# Fitting a minibinder to a CdiA C-terminal domain

The surface covered by this binder is largely one loop, rich in glycine and proline, bordered by a helix and several strands. It belongs to the target, a tRNA nuclease CdiA C-terminal domain-containing protein from Kaistella. All structures and outcomes here are model predictions, and experiments might show something different.

Target sequence: MNLEFEDVYHHNFSLTPEKFLIIDSQKQMNAVYEAIRKNYGGQRSPPIPHVNDDESYVIFKPLLKNSNDVNIKRVYLQNNILMIDVEDFDNPQIAKTIRTAPNVLIKILKKISPQKIDIKYPKQ

Starting binder, 76 residues: MSRRLRDLIYRLVFKIWQAYVIYGKELDESNIEEWIRIYREKGFPEELLYRVLRILIELKEEYGPDFHLYFWERLQ

Co-folded model of the target and the binder:
């Protein structure tokens, strides 16, 4: 089942100690960004996203293969697993020598409760 | 407020934050019309731009570089 989503932002620092995080409430979102503020100071924290009551946000950490960033091709549910298809993307705003895997924040226009996330690279 | 409007406002706040904090474009009363012109060309409604920019300028003067952390509270 394909899910409608938006790519919100790719952070170059860790948003969560977990492999992924599902955020369903403004309280959870505020807690994520409060932790960022404590670690990096408030000046460098981007604006806190607004969480609508019929949405979920997902933080995930795709590995970089041959590029400095990724694009999100599609997001779908399969057997209670959130499937995220990504592809290599050479982001001109990131120096080519930087190979830090992004912490990607996406918005899904539906409440979801997957037990697992699976990141796929359909192309090489 | 509708979800689409909230999303539009968030995208706008993020762009203004980035331009001011990251790229050093001044955010104050003296250049508000330049901000309006730039983002109207990007498709943001002019009355929304005035409301958001006024709030952000006020918050900047009150809280400095942390101004964006208080936006949703001020907007209601």
């Amino acid at each position: 089942m394909n899910l409608e989503f938006e790519d919100v932002y790719h952070h170059n620092f860790s948003l969560t100690p977990e492999k992924f995080l599902i955020i369903d409430s403004q309280k959870q979102m505020n807690a994520v960004y409060e932790a960022i503020r404590k670690n990096y100071g408030g000046q460098r924290s981007p604006p806190i996203p607004h969480v609508n009551d019929d949405e979920s946000y997902v933080i995930f950490k795709p590995l970089l293969k041959n590029s400095n960033d990724v694009n999100i091709k599609r997001v779908y549910l399969q057997n209670n697993i959130l499937m995220i298809d990504v592809e290599d993307f050479d982001n001109p705003q990131i120096a080519k020598t930087i190979r830090t895997a992004p912490n990607v924040l996406i918005k899904i226009l539906k409440k979801i409760s997957p037990q697992k996330i699976d990141i796929k690279y359909p192309k090489q | 407020m509708s979800r689409r409007l909230r999303d539009l406002i968030y995208r706008l706040v993020f762009k203004i934050w980035q331009a001011y904090v990251i790229y050093g474009k001044e955010l104050d009363e003296s250049n508000i019309e330049e901000w309006i012109r730039i983002y109207r060309e990007k498709g943001f409604p002019e009355e929304l731009l005035y409301r958001v920019l006024r709030i952000l300028i006020e918050l900047k003067e009150e809280y400095g570089p942390d101004f964006h952390l208080y936006f949703w509270e001020r907007l209601q």

Each round mutates the best binder so far, called the reference. The first reference is the starting design, which has no reliably predicted position on the target.

## Round 1

Q: How do tyrosine in place of Asp7 and alanine in place of Phe14 change predicted binding?

A: They erode it. The binder's first helix loses a negative charge at one position and an aromatic ring at the other. Neither version settles on the target, so contacts cannot explain the decline.

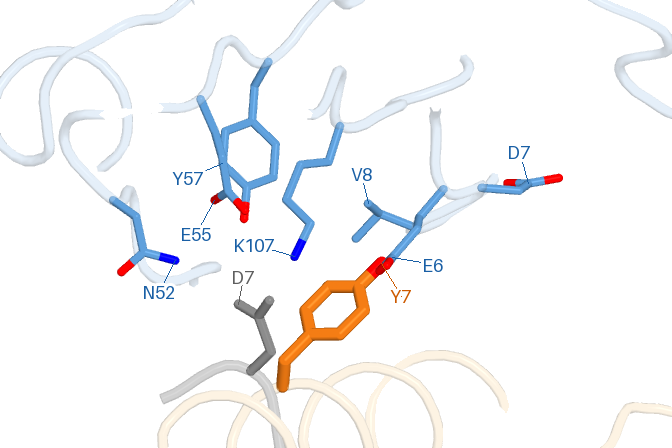
Tyrosine in place of Asp7 near target Glu6, Glu55 and Lys107, with the old side chain gray, the new one orange and target residues blue. Throughout, dashed lines are the polar contacts of just the one model drawn; the text counts only contacts that most of the models share.

## Round 2

Q: With glutamate in place of Leu5 and tryptophan in place of Tyr10, where does predicted binding stand?

A: Behind the reference. The first helix trades a hydrophobic side chain for a charged one and gains a larger ring. The binder's placement remains uncertain, and the two effects cannot be separated.

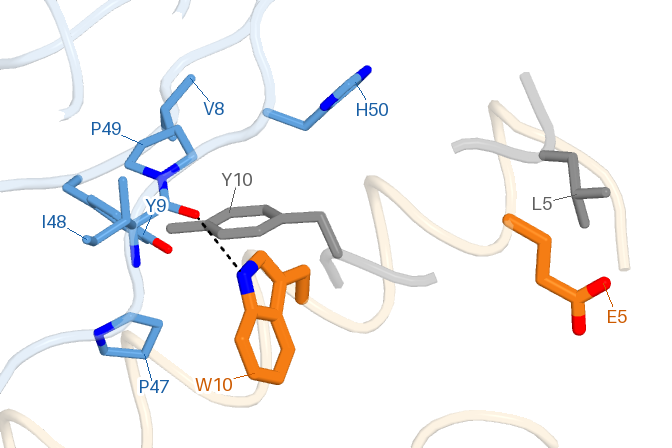
Tryptophan in place of Tyr10 and glutamate in place of Leu5, with target Val8, Pro47, Ile48 and Pro49.

## Round 3

Q: Is predicted binding diminished with asparagine in place of Arg3?

A: No, it is about the same. The shorter, neutral side chain in the first helix rests against target Asn52, where the reference offers no dependable contacts for comparison. This brings no clear gain, and Arg3 stays.

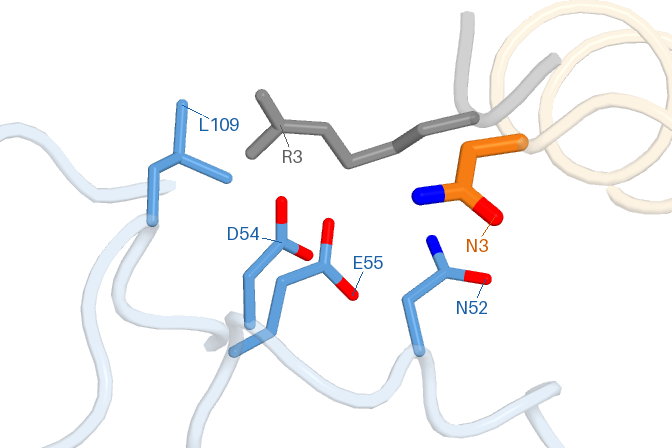
Asparagine in place of Arg3, with target Asn52, Asp54 and Glu55.

## Round 4

Q: Are proline in place of Arg3 and glutamine in place of His68 predicted to strengthen or weaken binding?

A: Neither; it stays about the same. Proline constrains the backbone early in the first helix, while glutamine replaces a ring with a flexible amide in the fourth. The binder still finds no definite position, and neither mutation is kept.

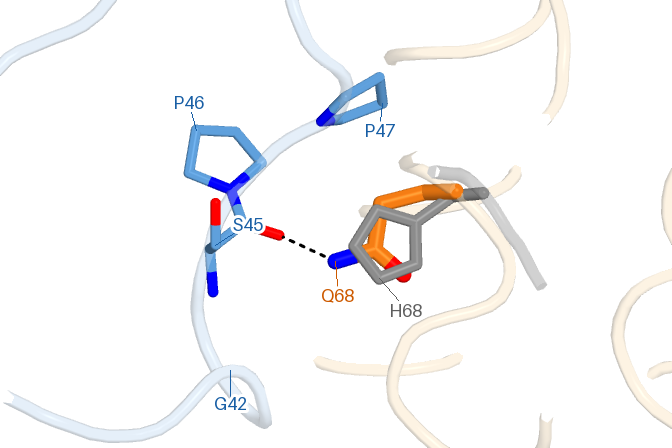
Glutamine in place of His68, with target Gly42, Ser45, Pro46 and Pro47.

## Round 5

Q: With alanine in place of Val21, is the binder expected to keep, gain or lose binding?

A: It is likely to keep about what it has. Alanine trims a small hydrophobic side chain in the first helix. With no trustworthy interface before or after, this says little about the position, and Val21 stays.

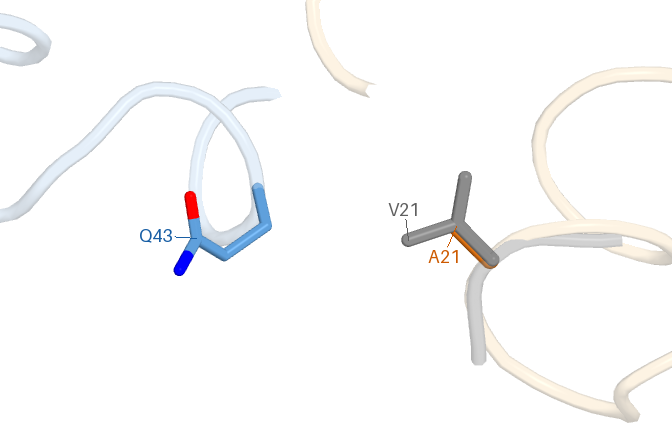
Alanine in place of Val21, with target Gln43.

## Round 6

Q: Do histidine in place of Phe14 and phenylalanine in place of Leu69 improve the fit to the target?

A: No, predicted binding is essentially unchanged. The first helix gets a more polar ring and the fourth a larger hydrophobic side chain, but placement remains unresolved. A level result can conceal opposing effects. The starting design remains the reference.

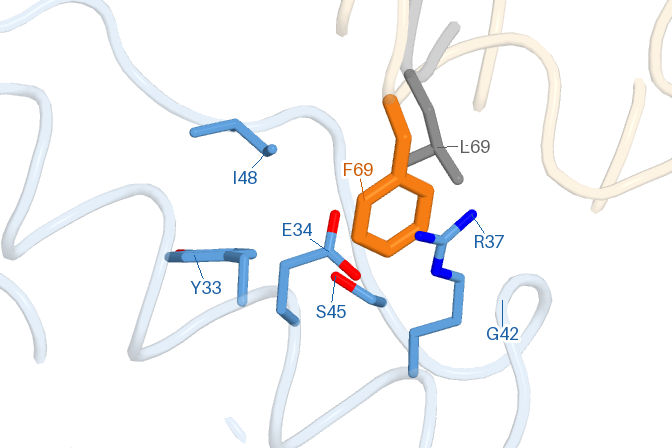
Phenylalanine in place of Leu69, with target Tyr33, Arg37, Gly42, Ser45 and Ile48.

## Round 7

Q: How does phenylalanine in place of Leu69, on its own, change predicted binding?

A: It boosts it. The binder now takes a defined position, with Phe69 of its fourth helix against Tyr33 and Arg37 of the target's helix and Gly42, Ser45 and Ile48 of the loop. A broad, flat ring probably fills this junction better than leucine can.

The comparison with round 6 suggests that histidine at binder position 14 cancels the benefit. Phe69 is carried forward in the new reference.

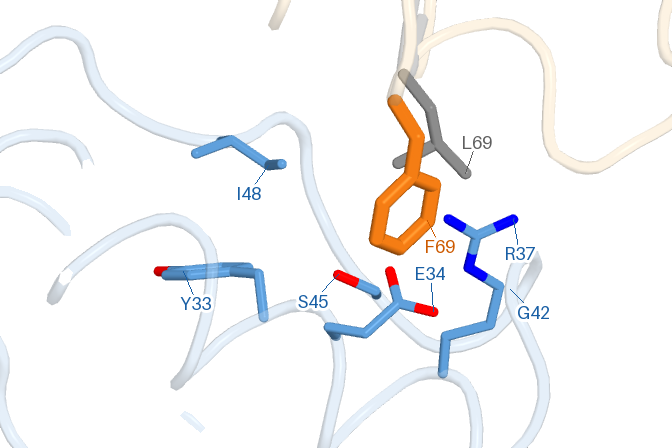
Phenylalanine in place of Leu69, with target Tyr33, Arg37, Gly42, Ser45 and Ile48.

## Round 8

Q: Where do isoleucine in place of Arg3 and histidine in place of Tyr10 leave predicted binding?

A: Far behind the reference. In the first helix, Arg3 lies against target Asn52 and forms salt bridges with Asp54 and Glu55. Tyr10 covers target Pro47, Ile48 and Pro49 and hydrogen bonds to the Pro47 backbone.

The variant loses its defined position. Isoleucine cannot pair with acidic residues and histidine offers less hydrophobic surface, so either could contribute.

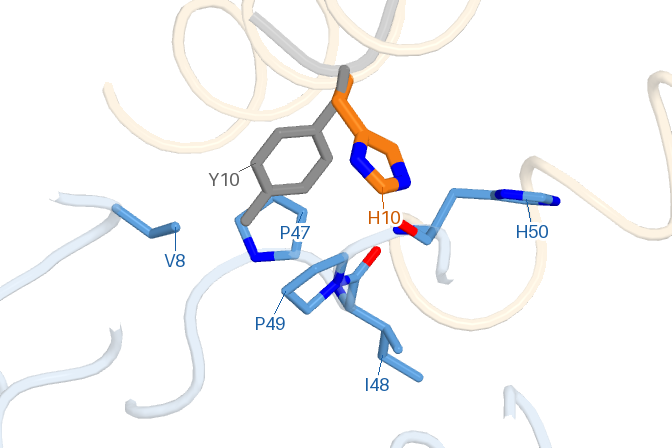
Histidine in place of Tyr10, with the variant laid onto the earlier design's pose beside target Pro47, Ile48 and Pro49.

## Round 9

Q: Is predicted binding diminished with tryptophan in place of Tyr10 and methionine in place of Pro65?

A: No, it is greatly enhanced. Trp10 keeps tyrosine's hydrogen bond to the target's Pro47 backbone, adds one to the Ile48 backbone, and lies against Val8 and Pro49. Met65, in a binder loop, touches target Gln43 just as proline does.

Elsewhere, binder Trp17 gains a hydrogen bond to the target's Gly42 backbone and binder His68 settles against Gly42 and Pro46, while binder Tyr70 loses its hydrogen bond to target Arg37. This round alone cannot divide the credit, and both mutations enter the new reference. Tryptophan's poorer showing in round 2 comes alongside Glu5 and without Phe69, so context probably matters.

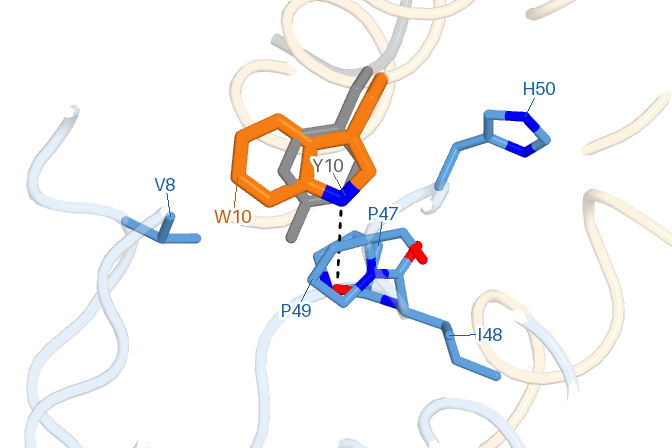
Tryptophan in place of Tyr10, with target Val8, Pro47, Ile48 and Pro49.

## Round 10

Q: Are tyrosine in place of Arg11 and glutamine in place of His68 predicted to strengthen or weaken binding?

A: They are predicted to weaken it sharply. Arg11, in the first helix, has a salt bridge to target Glu6, whereas tyrosine finds no lasting partner. Gln68 preserves histidine's hydrogen bonds to the target's Gly42 and Ser45 backbone but no longer rests on Pro46.

Binder Trp17 also loses its bond to target Gly42, and Phe69 its contact with target Gly41. Both lost charge pairing and looser packing may be involved.

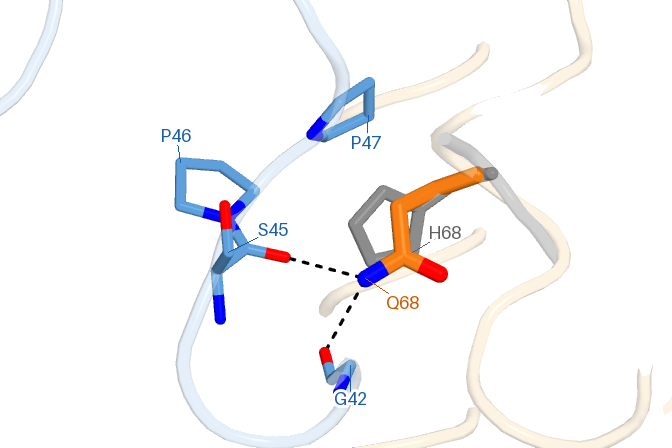
Glutamine in place of His68, with target Gly42, Ser45, Pro46 and Pro47.

## Round 11

Q: With glutamate in place of Tyr23 and glutamine in place of His68, should we expect binding to be kept, gained or lost?

A: Much of it is likely to be lost. Tyr23, in the first helix, only grazes target Gln93, and glutamate makes no steady contact. Gln68 hydrogen bonds to target Ser45, Pro46 and Ile48, but gives up histidine's bond to Gly42 and its packing against Gly42 and Pro46.

Binder Trp17 and Phe69 lose the same contacts as in round 10, and Tyr70 trades packing for a hydrogen bond with target Arg37. New hydrogen bonds need not mean a better fit, though neither mutation can be blamed alone.

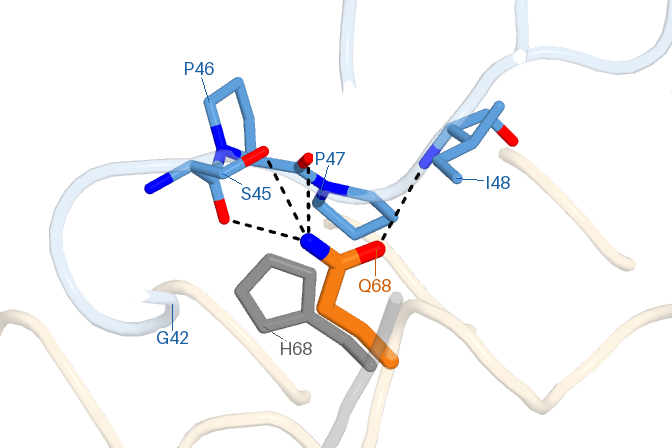
Glutamine in place of His68, with target Gly42, Ser45, Pro46, Pro47 and Ile48.

## Round 12

Q: Do tyrosine in place of Trp10 and glutamine in place of His68 improve complementarity with the target?

A: No, predicted binding worsens greatly. Tyr10 loses the contact with target Val8 and the hydrogen bond to the Ile48 backbone. Gln68 retains the backbone hydrogen bonds but packs only against target Pro47.

Binder Arg11 loses its salt bridge, and Trp17 and Asp66 their bonds to target Gly42, although Tyr70 regains its bond to Arg37. The grip along the loop appears to loosen.

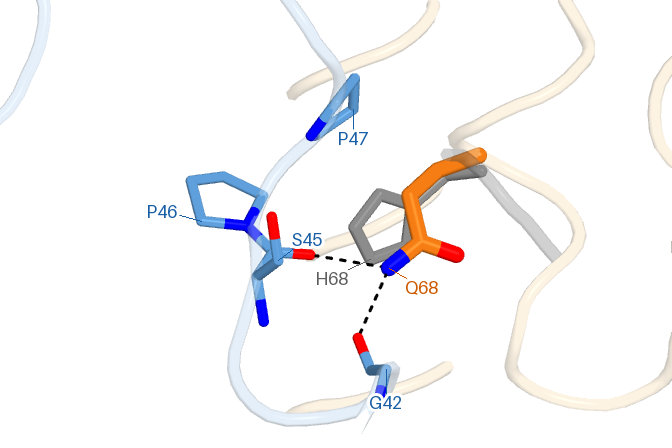
Glutamine in place of His68, with target Gly42, Ser45, Pro46 and Pro47.

## Round 13

Q: How does tyrosine in place of Trp10, on its own, change predicted binding?

A: It erodes it severely. Tyrosine again misses target Val8 and the Ile48 backbone bond. The gains at binder Trp17 and His68 in round 9 also vanish, and the Tyr70 hydrogen bond returns, even though Met65 remains.

This isolates tryptophan as a major contributor, probably because its larger ring system helps seat the binder along the whole loop. It also means that round 12 cannot establish any harm from glutamine.

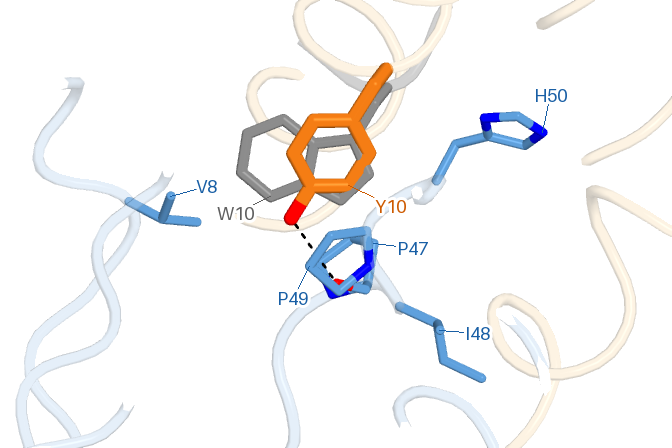
Tyrosine in place of Trp10, with target Val8, Pro47, Ile48 and Pro49.

## Round 14

Q: With histidine in place of Arg6 and aspartate in place of Phe69, where does predicted binding stand?

A: Far behind the reference. Arg6, in the first helix, leans on target His50 and hydrogen bonds to it. Phe69 nestles among target Tyr33, Ile36, Arg37, Gly41, Gly42, Ser45 and Ile48.

The variant has no reliable placement. A small, charged aspartate probably suits that largely nonpolar hollow poorly despite the nearby arginine, but the shorter side chain at position 6 may also matter.

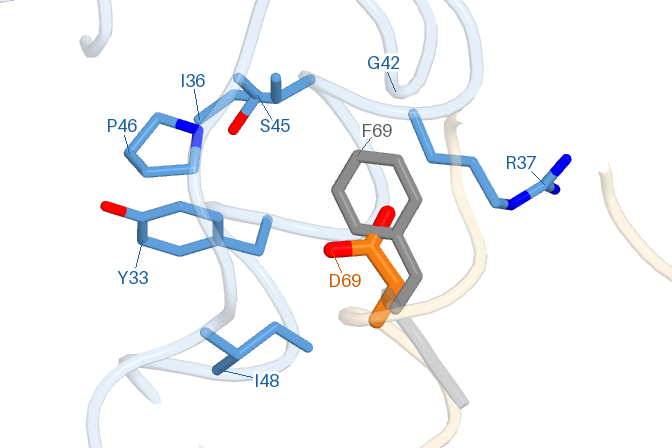
Aspartate in place of Phe69, with the variant laid onto the earlier design's pose beside target Tyr33, Ile36, Arg37 and Ile48.

## Round 15

Q: Is predicted binding diminished with leucine in place of Phe69?

A: Yes, greatly. Without the ring between the target's helix and loop, the binder's position becomes uncertain again, even with Trp10 present. Leucine is hydrophobic too, so the site appears to need phenylalanine's size and flat shape as well.

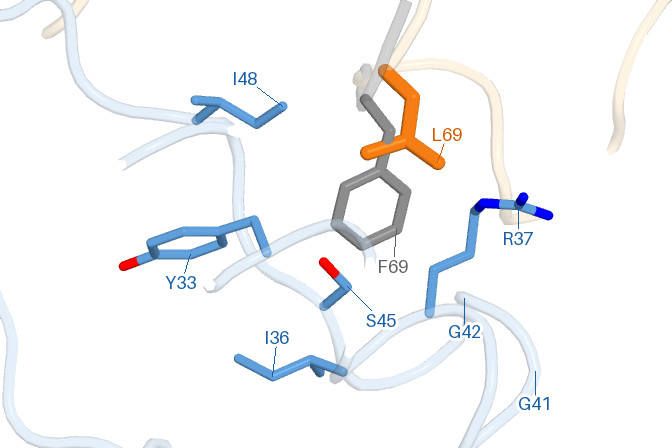
Leucine in place of Phe69, with target Tyr33, Ile36, Arg37, Gly41 and Ile48.

## Round 16

Q: Are isoleucine in place of Lys25 and leucine in place of Phe69 predicted to strengthen or weaken binding?

A: They are predicted to weaken it markedly. Lys25 sits in a binder loop with no regular target partner, and the variant has no settled position. Losing Phe69 does this by itself in round 15, so isoleucine evidently provides no rescue.

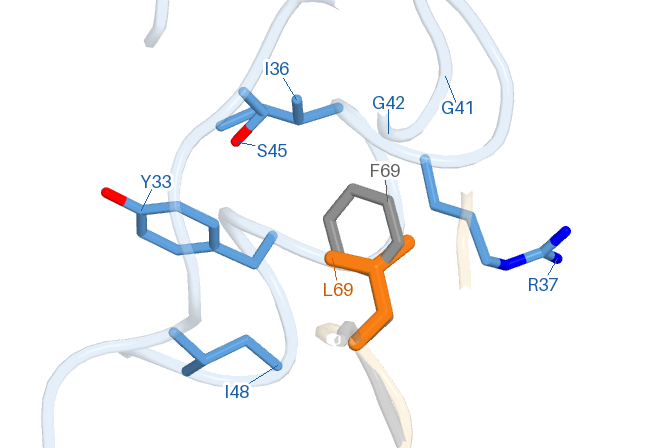
Leucine in place of Phe69, with the variant laid onto the earlier design's pose beside target Tyr33, Ile36, Arg37 and Ile48.

## Round 17

Q: With tyrosine in place of Asp7 and phenylalanine in place of Tyr23, is the binder expected to keep, gain or lose binding?

A: It is likely to lose a great deal. Binder Asp7 forms a salt bridge with target Lys107, though it also sits near the like-charged Glu55. Tyrosine instead lies against target Glu6 and hydrogen bonds to it, while binder Arg11 loses its salt bridge to that residue.

Phe23 drops the faint contact with target Gln93, and binder His68 slips off target Pro46. Disrupted charge pairing is a plausible cause, but the mutations are not separated.

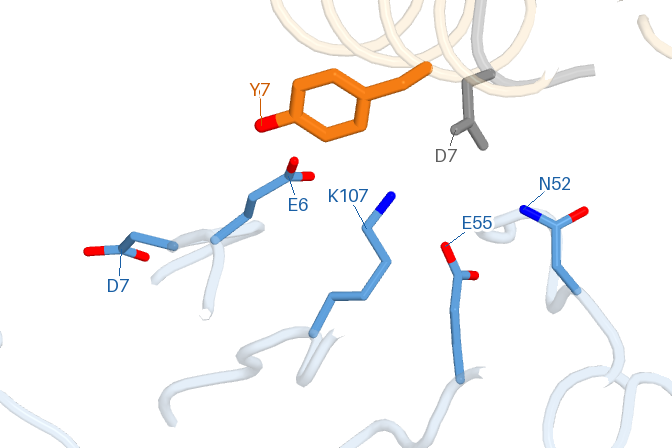
Tyrosine in place of Asp7, with target Glu6, Glu55 and Lys107.

## Round 18

Q: Does glutamate in place of Lys60 improve the fit to the target?

A: No, predicted binding worsens greatly. Neither side chain, in the binder's third helix, makes lasting contact with the target, so contacts do not explain the result. The charge reversal might disturb the binder's own fold or its longer-range electrostatics.

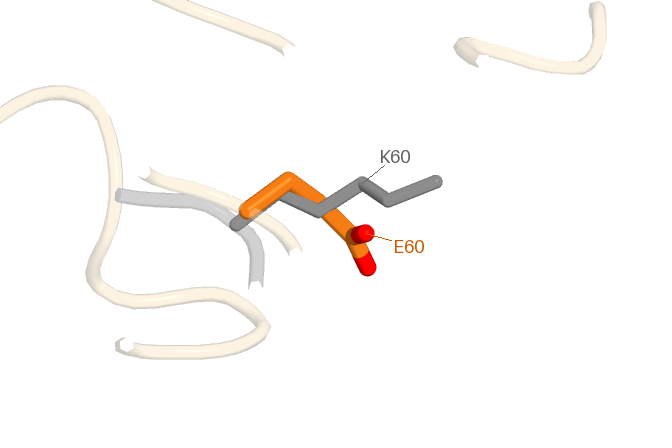
Glutamate in place of Lys60, with no target residue close enough to be drawn.

## What this target wants from a binder

The best design is that of round 9, with phenylalanine in place of Leu69, tryptophan in place of Tyr10 and methionine in place of Pro65. It is predicted to bind far better than the starting design, through a confidently modelled interface.

Final binder: MSRRLRDLIWRLVFKIWQAYVIYGKELDESNIEEWIRIYREKGFPEELLYRVLRILIELKEEYGMDFHFYFWERLQ

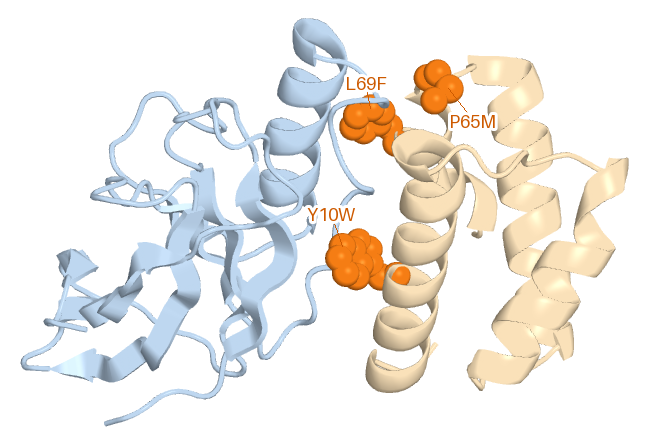
The whole final complex, with the target pale blue, the binder pale orange and side chains that differ from the start as orange spheres.

Above all, the predictions favor large aromatic side chains at two binder positions. Phe69 fills the junction of the target's helix and loop, and Trp10 spans target Val8 and Pro49 while hydrogen bonding to the loop backbone. Single reversions support both, whereas Met65 has no separately demonstrated benefit.

Between them, binder Phe14, Trp17 and His68 lie against target Pro46 and Pro47, and the latter two also bond to the Gly42 and Ser45 backbone. This stretch seems to suit rings, especially those that can donate hydrogen bonds. At the edge, the modelled interface pairs binder Arg3 with target Asp54, Arg6 with His50, Asp7 with Lys107 and Arg11 with Glu6. The case for keeping these supporting residues rests mostly on paired mutations and is less firm.

The predictions argue against smaller side chains at binder positions 10 and 69, against giving up the edge salt bridges, and against glutamate at position 60, even though it lies away from the interface.